# Shaping a minibinder against a PIN domain

A methionine, its flexible, oily side chain projecting from a helix, marked this site on a bacterial PIN domain-containing protein. The starting design was a helical minibinder of 63 residues.

Target sequence: MILVDTNIIIDFWKQPSEKYKKVFMNEDIAICGIVIAELIHGAKTEKEIKKIIEALDCFTFLNISEKDWFEIGKLLNKLKNKGLNFPFQDGVLSYLAIKNNFAIWTNDKHFDLIQKNIQKLKIYKID

Starting binder: MTPEERAKAIWELKARALIAAMNGDSEEEIEEVAYRSAKELGLEESDAEEALAWLRRRRRRRR

Predicted starting complex, target first:
């Protein structure tokens, strides 16, 4: 199972390439609440929101507990103390990927730098 | 059709149905994609029904 960021889903909807089709056929896709909220926030009409909600049935939802929020905060604080300031959502996705032993699928280079500092983080690469 | 050609066609049928679902298409639209794709790929209507059953097992609802 792989964890995706919001932009992977948006890019798929804009240009459903053969590469994306193969990944979705071969892997179960996980998302968290931040991804859901970002997708819905970006919608322009109620019709688009309805389509987004229907599409979400294809993904595995990852819950975030109170305990998880403490650990996300600690992760981001540790990176900050090393001089590394990442967007909050990058900390959430990185934590969930590590906790569940999932690879994260993203085009965002921030995760390469996070991985250098937290070697347990796995990044999914398309050939 | 060889067994290899049939397996490839079934994979493509499932992929087309999955993509329709991931685009947020209605259940009716997904069914139309599956039956149309089966015909285009030289498959039977029962193959479309199996692909739709596979897709239902893969999906889950968030309500």

All structures and outcomes were computed, and none was measured in an assay. Each candidate was compared with its parent, the best design so far. Changes were always in the binder, and the contact partners named belong to the target.

## 1. Position 15

The first candidate had tryptophan in place of Ala15, which lay in the first helix against Lys21 and Met25. The change produced looser predicted binding. The ring added contact with Phe12, but binder residues 11, 12 and 19 lost Lys21, suggesting that its bulk disturbed these particular neighbors.

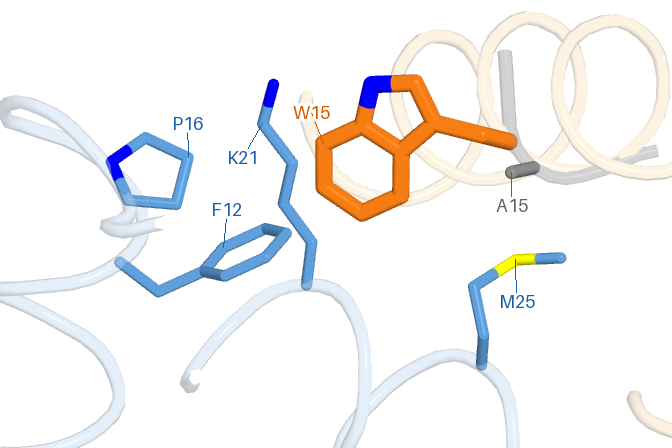
Tryptophan in place of Ala15 (old side chain gray, new orange), with target Phe12, Pro16, Lys21 and Met25 in blue. Here and below, any dashes link polar atoms that lie close in one sampled model; the text counts only contacts that most of the models share.

## 2. Positions 15, 18 and 58

Leucine replaced Ala15, valine replaced Leu18, and isoleucine replaced Arg58. Leu18 had rested on Phe24 and Met25, while Arg58, in the third helix, hydrogen-bonded to the backbone of Phe24 and Glu27. Swapped into the parent, these changes severely impaired modelled binding. No reliable pose emerged, although isoleucine's side chain could not have supplied arginine's hydrogen bonds.

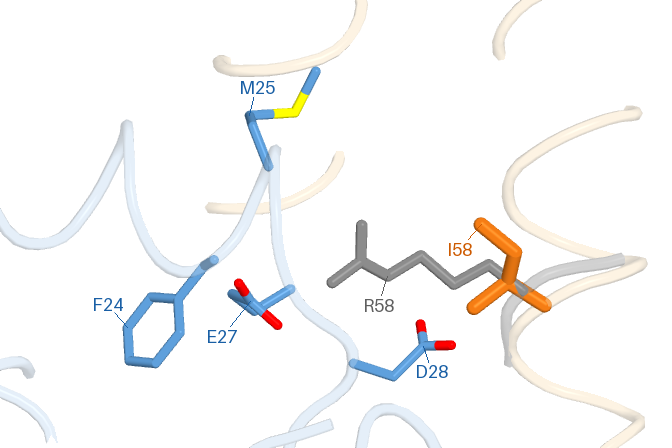
Isoleucine in place of Arg58, overlaid on the parent's pose, with target Phe24, Met25, Glu27 and Asp28.

## 3. Positions 18, 22 and 58

This candidate carried lysine in place of Leu18, aspartate in place of Met22, and valine in place of Arg58. Met22 had nestled among Phe12, Phe24, Cys58 and Phe59. The predicted complex seemed far more loosely bound. Its arrangement was uncertain, but burying charges against a nonpolar surface was probably costly.

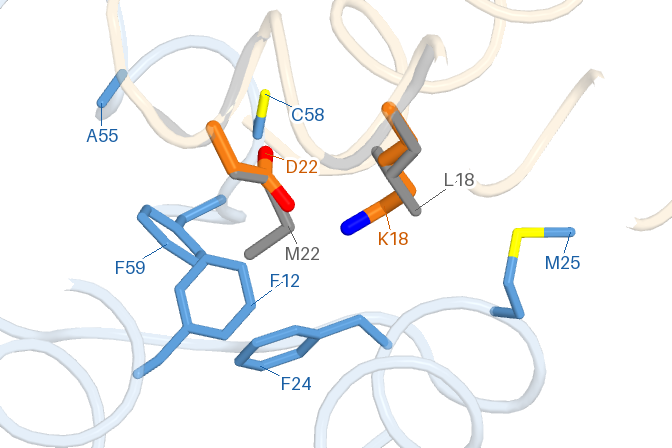
Aspartate in place of Met22 and lysine in place of Leu18, overlaid on the parent's pose, with target Phe12, Phe24, Met25, Cys58 and Phe59.

## 4. Positions 15, 58 and 59

Methionine replaced Ala15, and tyrosines replaced Arg58 and Arg59, the latter a loop residue salt-bridged to Asp57. The computed verdict on binding was much worse. Again the binder could not be placed reliably; losing the arginines' polar contacts may have contributed.

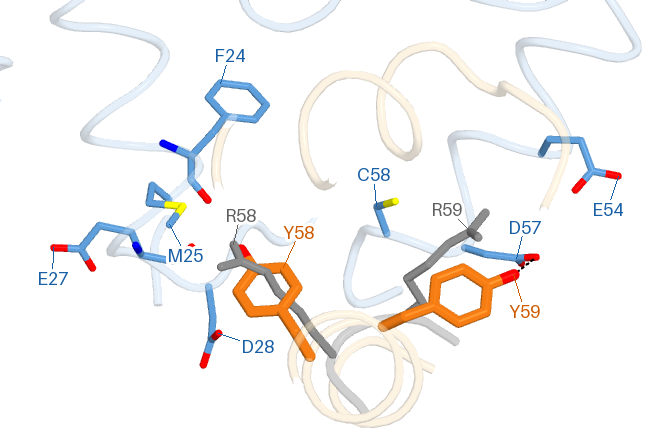
Tyrosines in place of Arg58 and Arg59, with target Phe24, Glu27, Glu54 and Asp57.

## 5. Position 12

Isoleucine took the place of Glu12, which formed a salt bridge with Lys21 but sat near the like-charged Glu18. Predicted engagement was reduced relative to the parent. Isoleucine found no lasting partner, and binder Trp11 and Ala15 also lost Lys21. The bridge apparently outweighed the repulsion.

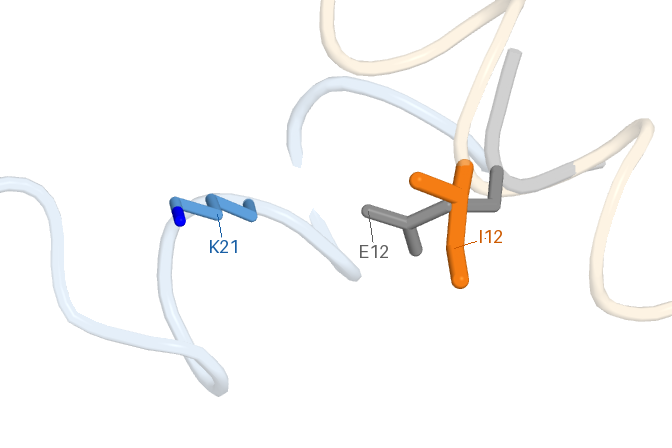
Isoleucine in place of Glu12, with target Lys21.

## 6. Position 23

The next candidate had leucine in place of Asn23, a first-helix residue that only grazed Phe12, Trp13, Lys51 and Ala55. This produced tighter predicted binding. Leucine settled against Phe12, Trp13 and Pro16, whose rings probably suited a hydrocarbon better than an amide. The candidate became the parent.

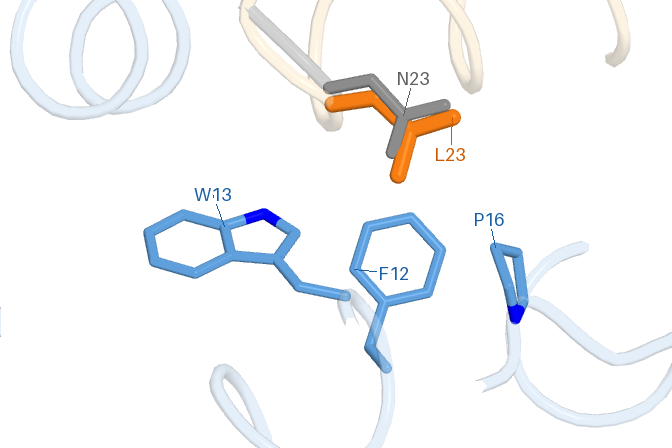
Leucine in place of Asn23, with target Phe12, Trp13 and Pro16.

## 7. Positions 12, 19 and 58

Aspartate replaced Glu12, phenylalanine replaced Ile19, and tyrosine replaced Arg58. Ile19 had touched Phe12, Lys21 and Phe24. Together the changes greatly impaired modelled binding. The shorter aspartate lost the salt bridge, phenylalanine lost Phe24, and tyrosine kept the backbone bond to Phe24 but not Glu27. Any of these losses could have mattered.

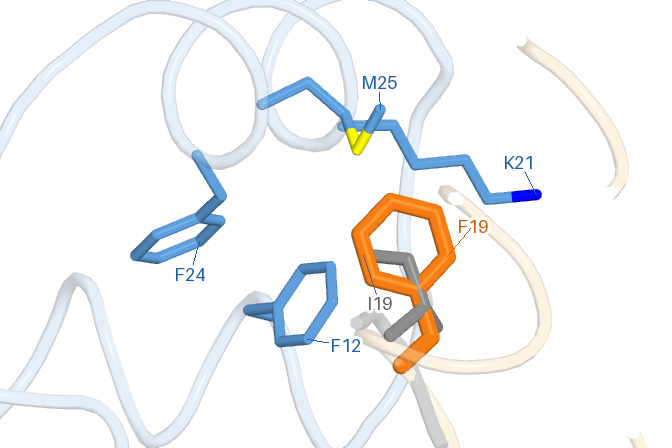
Phenylalanine in place of Ile19, with target Phe12, Lys21, Phe24 and Met25.

## 8. Position 18

Methionine stood in place of Leu18, the neighbor of target Phe24 and Met25. The predicted complex seemed more loosely bound. Methionine merely brushed Phe24, suggesting that leucine's branched shape mattered as well as its hydrophobicity.

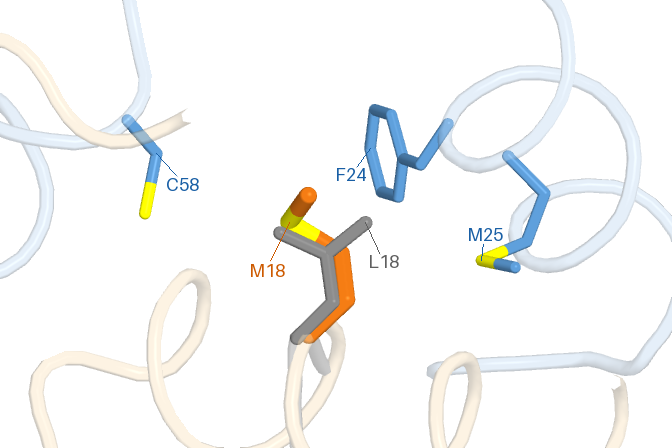
Methionine in place of Leu18, with target Phe24, Met25 and Cys58.

## 9. Position 21

Tyrosine replaced Ala21, which lightly touched Glu54, Ala55 and Cys58. The computed verdict was much worse binding. Tyrosine hydrogen-bonded to Asp57 and Cys58, but binder Arg59 lost its contacts with Glu54 and Cys58, and binder Arg16 approached the like-charged Lys21. The large ring may have displaced more than it contributed.

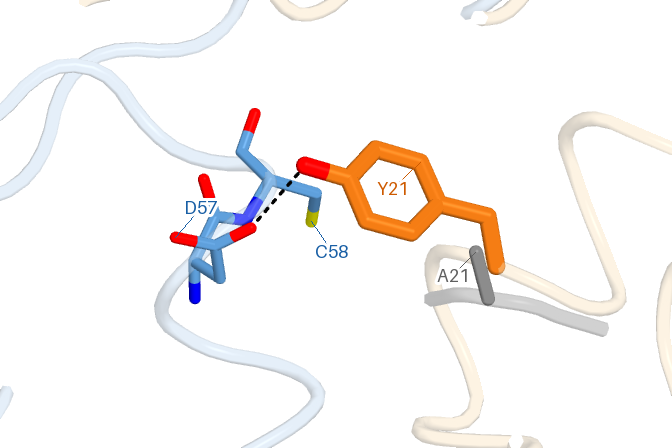
Tyrosine in place of Ala21, with target Asp57 and Cys58.

## 10. Positions 25 and 62

This candidate had phenylalanine in place of Asp25 and asparagine in place of Arg62, loop residues salt-bridged to Lys51 and Asp28, respectively. Predicted engagement was comparable to the parent's. Both bridges vanished, while asparagine kept contact with Cys58, Phe59 and Thr60 and gained a hydrogen bond to Thr60. The bridges were perhaps dispensable or compensated for. The parent was retained.

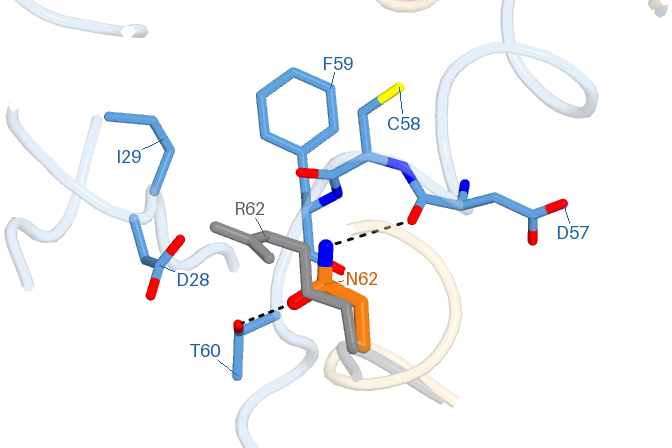
Asparagine in place of Arg62, with target Asp28, Cys58, Phe59 and Thr60.

## 11. Positions 15, 19 and 22

Tryptophan replaced Ala15, lysine replaced Ile19, and leucine replaced Met22. Between them, the old residues had covered Phe12, Lys21, Phe24, Met25 and Cys58. The combination produced tighter predicted binding and became the parent.

Trp15 spread over Phe12, Tyr20, Lys21, Phe24 and Met25 and hydrogen-bonded to Glu18. Lys19 bonded to the backbone of Pro16, while Leu22 kept methionine's contacts and added Phe59. Since tryptophan alone had fared worse in the first candidate, its new neighbors may have made room for it, although no single change could be credited.

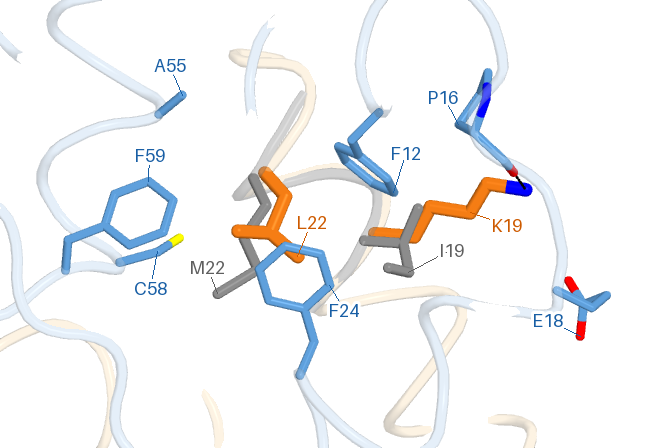
Leucine in place of Met22 and lysine in place of Ile19, with target Phe12, Pro16, Phe24, Cys58 and Phe59.

## 12. Positions 22 and 24

Tyrosine replaced Leu22 in its nonpolar pocket, and leucine replaced Gly24, a loop residue skimming Lys51, Glu54 and Ala55. These changes sharply impaired modelled binding. No dependable pose was found. Tyrosine may have overfilled the pocket, or the loop may have needed glycine's flexibility.

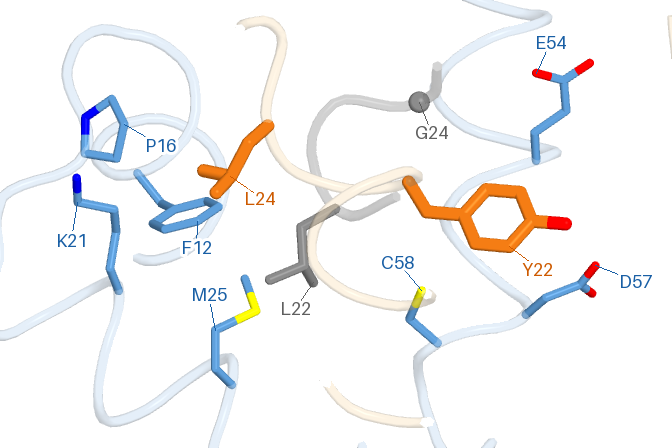
Tyrosine in place of Leu22 and leucine in place of Gly24, with target Phe12, Glu54, Asp57 and Cys58.

## 13. Positions 11 and 27

Tyrosine took the place of Trp11, which lay against Met25 and Asn26, and aspartate that of Glu27, which had no stable target contact. The predicted complex seemed more tightly bound. Tyr11 touched Lys21 and Met25 and hydrogen-bonded to Asn26, while binder Lys14 and Leu18 gained contact with Met25. Asp27 made no stable contact either, so tyrosine was the likelier cause, though it was not tested alone. Both changes were carried forward.

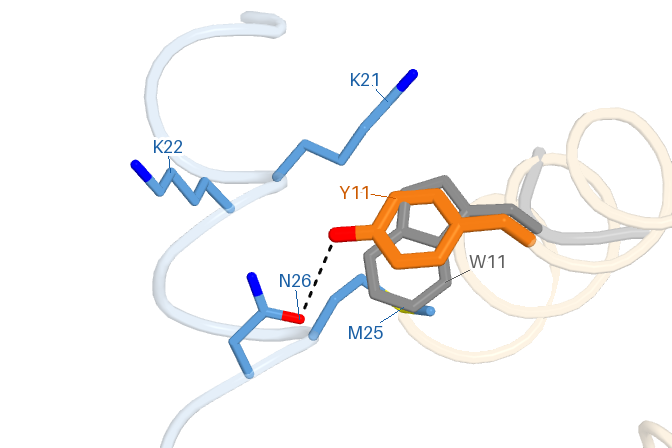
Tyrosine in place of Trp11, with target Lys21, Lys22, Met25 and Asn26.

## 14. Positions 22 and 61

Histidine replaced the pocket residue Leu22, and phenylalanine replaced Arg61, which had bonded to Asp57 and the backbone of Ile53. The computed verdict was far worse binding. Histidine kept the pocket contacts and hydrogen-bonded to Trp13, but phenylalanine made only glancing contact. Burying a polar ring, losing the arginine's bonds, or both may have been responsible.

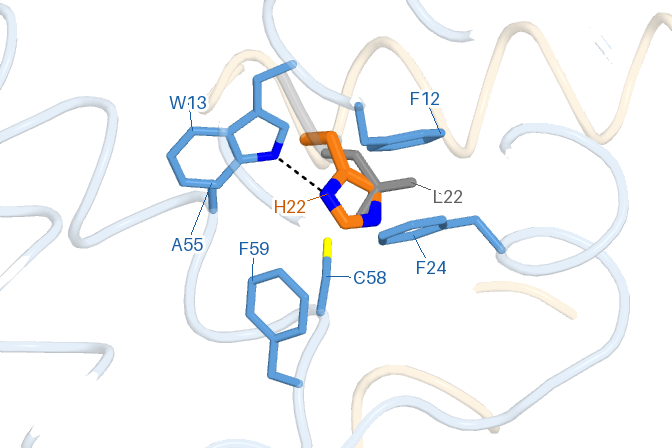
Histidine in place of Leu22, with target Phe12, Trp13, Phe24, Cys58 and Phe59.

## 15. Position 19

Valine stood in place of Lys19, which had lain against Pro16 and bonded to its backbone. Predicted engagement was comparable to the parent's. Valine scarcely reached Phe12, so lysine's contacts appeared unessential. The parent was retained.

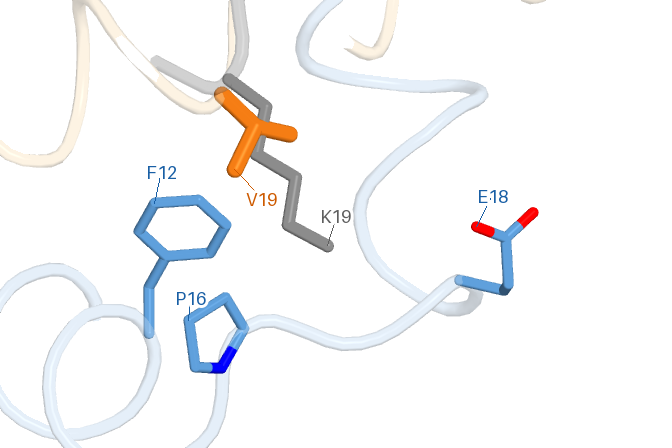
Valine in place of Lys19, with target Phe12, Pro16 and Glu18.

## 16. Positions 23, 59 and 60

Valine replaced Leu23, glutamine replaced Arg59, and leucine replaced Arg60. Leu23 had touched Phe12 and Pro16, Arg59 had bridged to Glu54, and Arg60 had bonded to Asp57 and Phe59. The changes produced looser predicted binding. The shorter valine only grazed the target, glutamine lost the salt bridge, and leucine made no lasting contact. Each loss plausibly contributed.

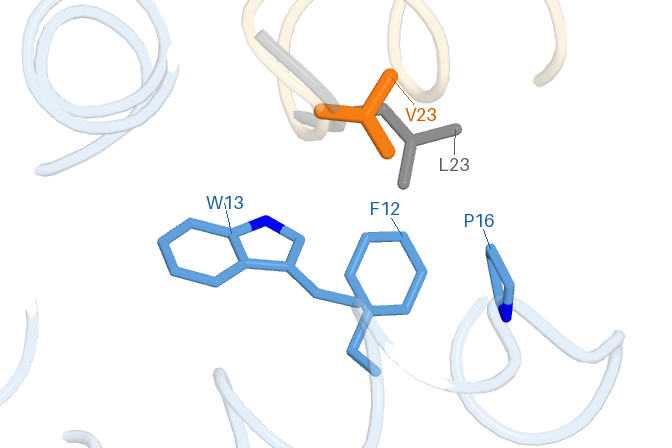
Valine in place of Leu23, with target Phe12, Trp13 and Pro16.

## What the predictions favored

Candidate 13 was the best overall, with a confidently modelled interface and far stronger predicted binding than the start. It carried Tyr11, Trp15, Lys19, Leu22, Leu23 and Asp27.

Final binder: MTPEERAKAIYELKWRALKAALLGDSDEEIEEVAYRSAKELGLEESDAEEALAWLRRRRRRRR

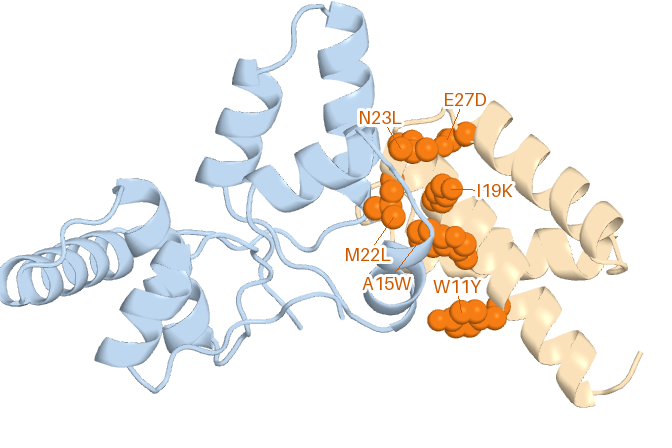
The final complex, with the target pale blue, the binder pale orange and the changed side chains as orange spheres.

The predictions favored a first helix covering the target's nonpolar patch: leucine at binder position 18 against Phe24 and Met25, at 22 among Phe12, Phe24, Cys58 and Phe59, and at 23 against Phe12 and Pro16. Aromatics able to hydrogen-bond suited positions 11 and 15, although Trp15 appeared to depend on its neighbors. Position 19 accepted lysine or valine.

Around this patch, they favored binder Glu12 opposite Lys21, binder Arg58 against the target's backbone, and arginines at 59 to 61 near the acidic Glu54 and Asp57. They disfavored tyrosine at 21, methionine at 18 and isoleucine at 12. Replacing Arg58, or putting charged or aromatic side chains at 22, also looked best avoided, though these were only tried alongside other changes.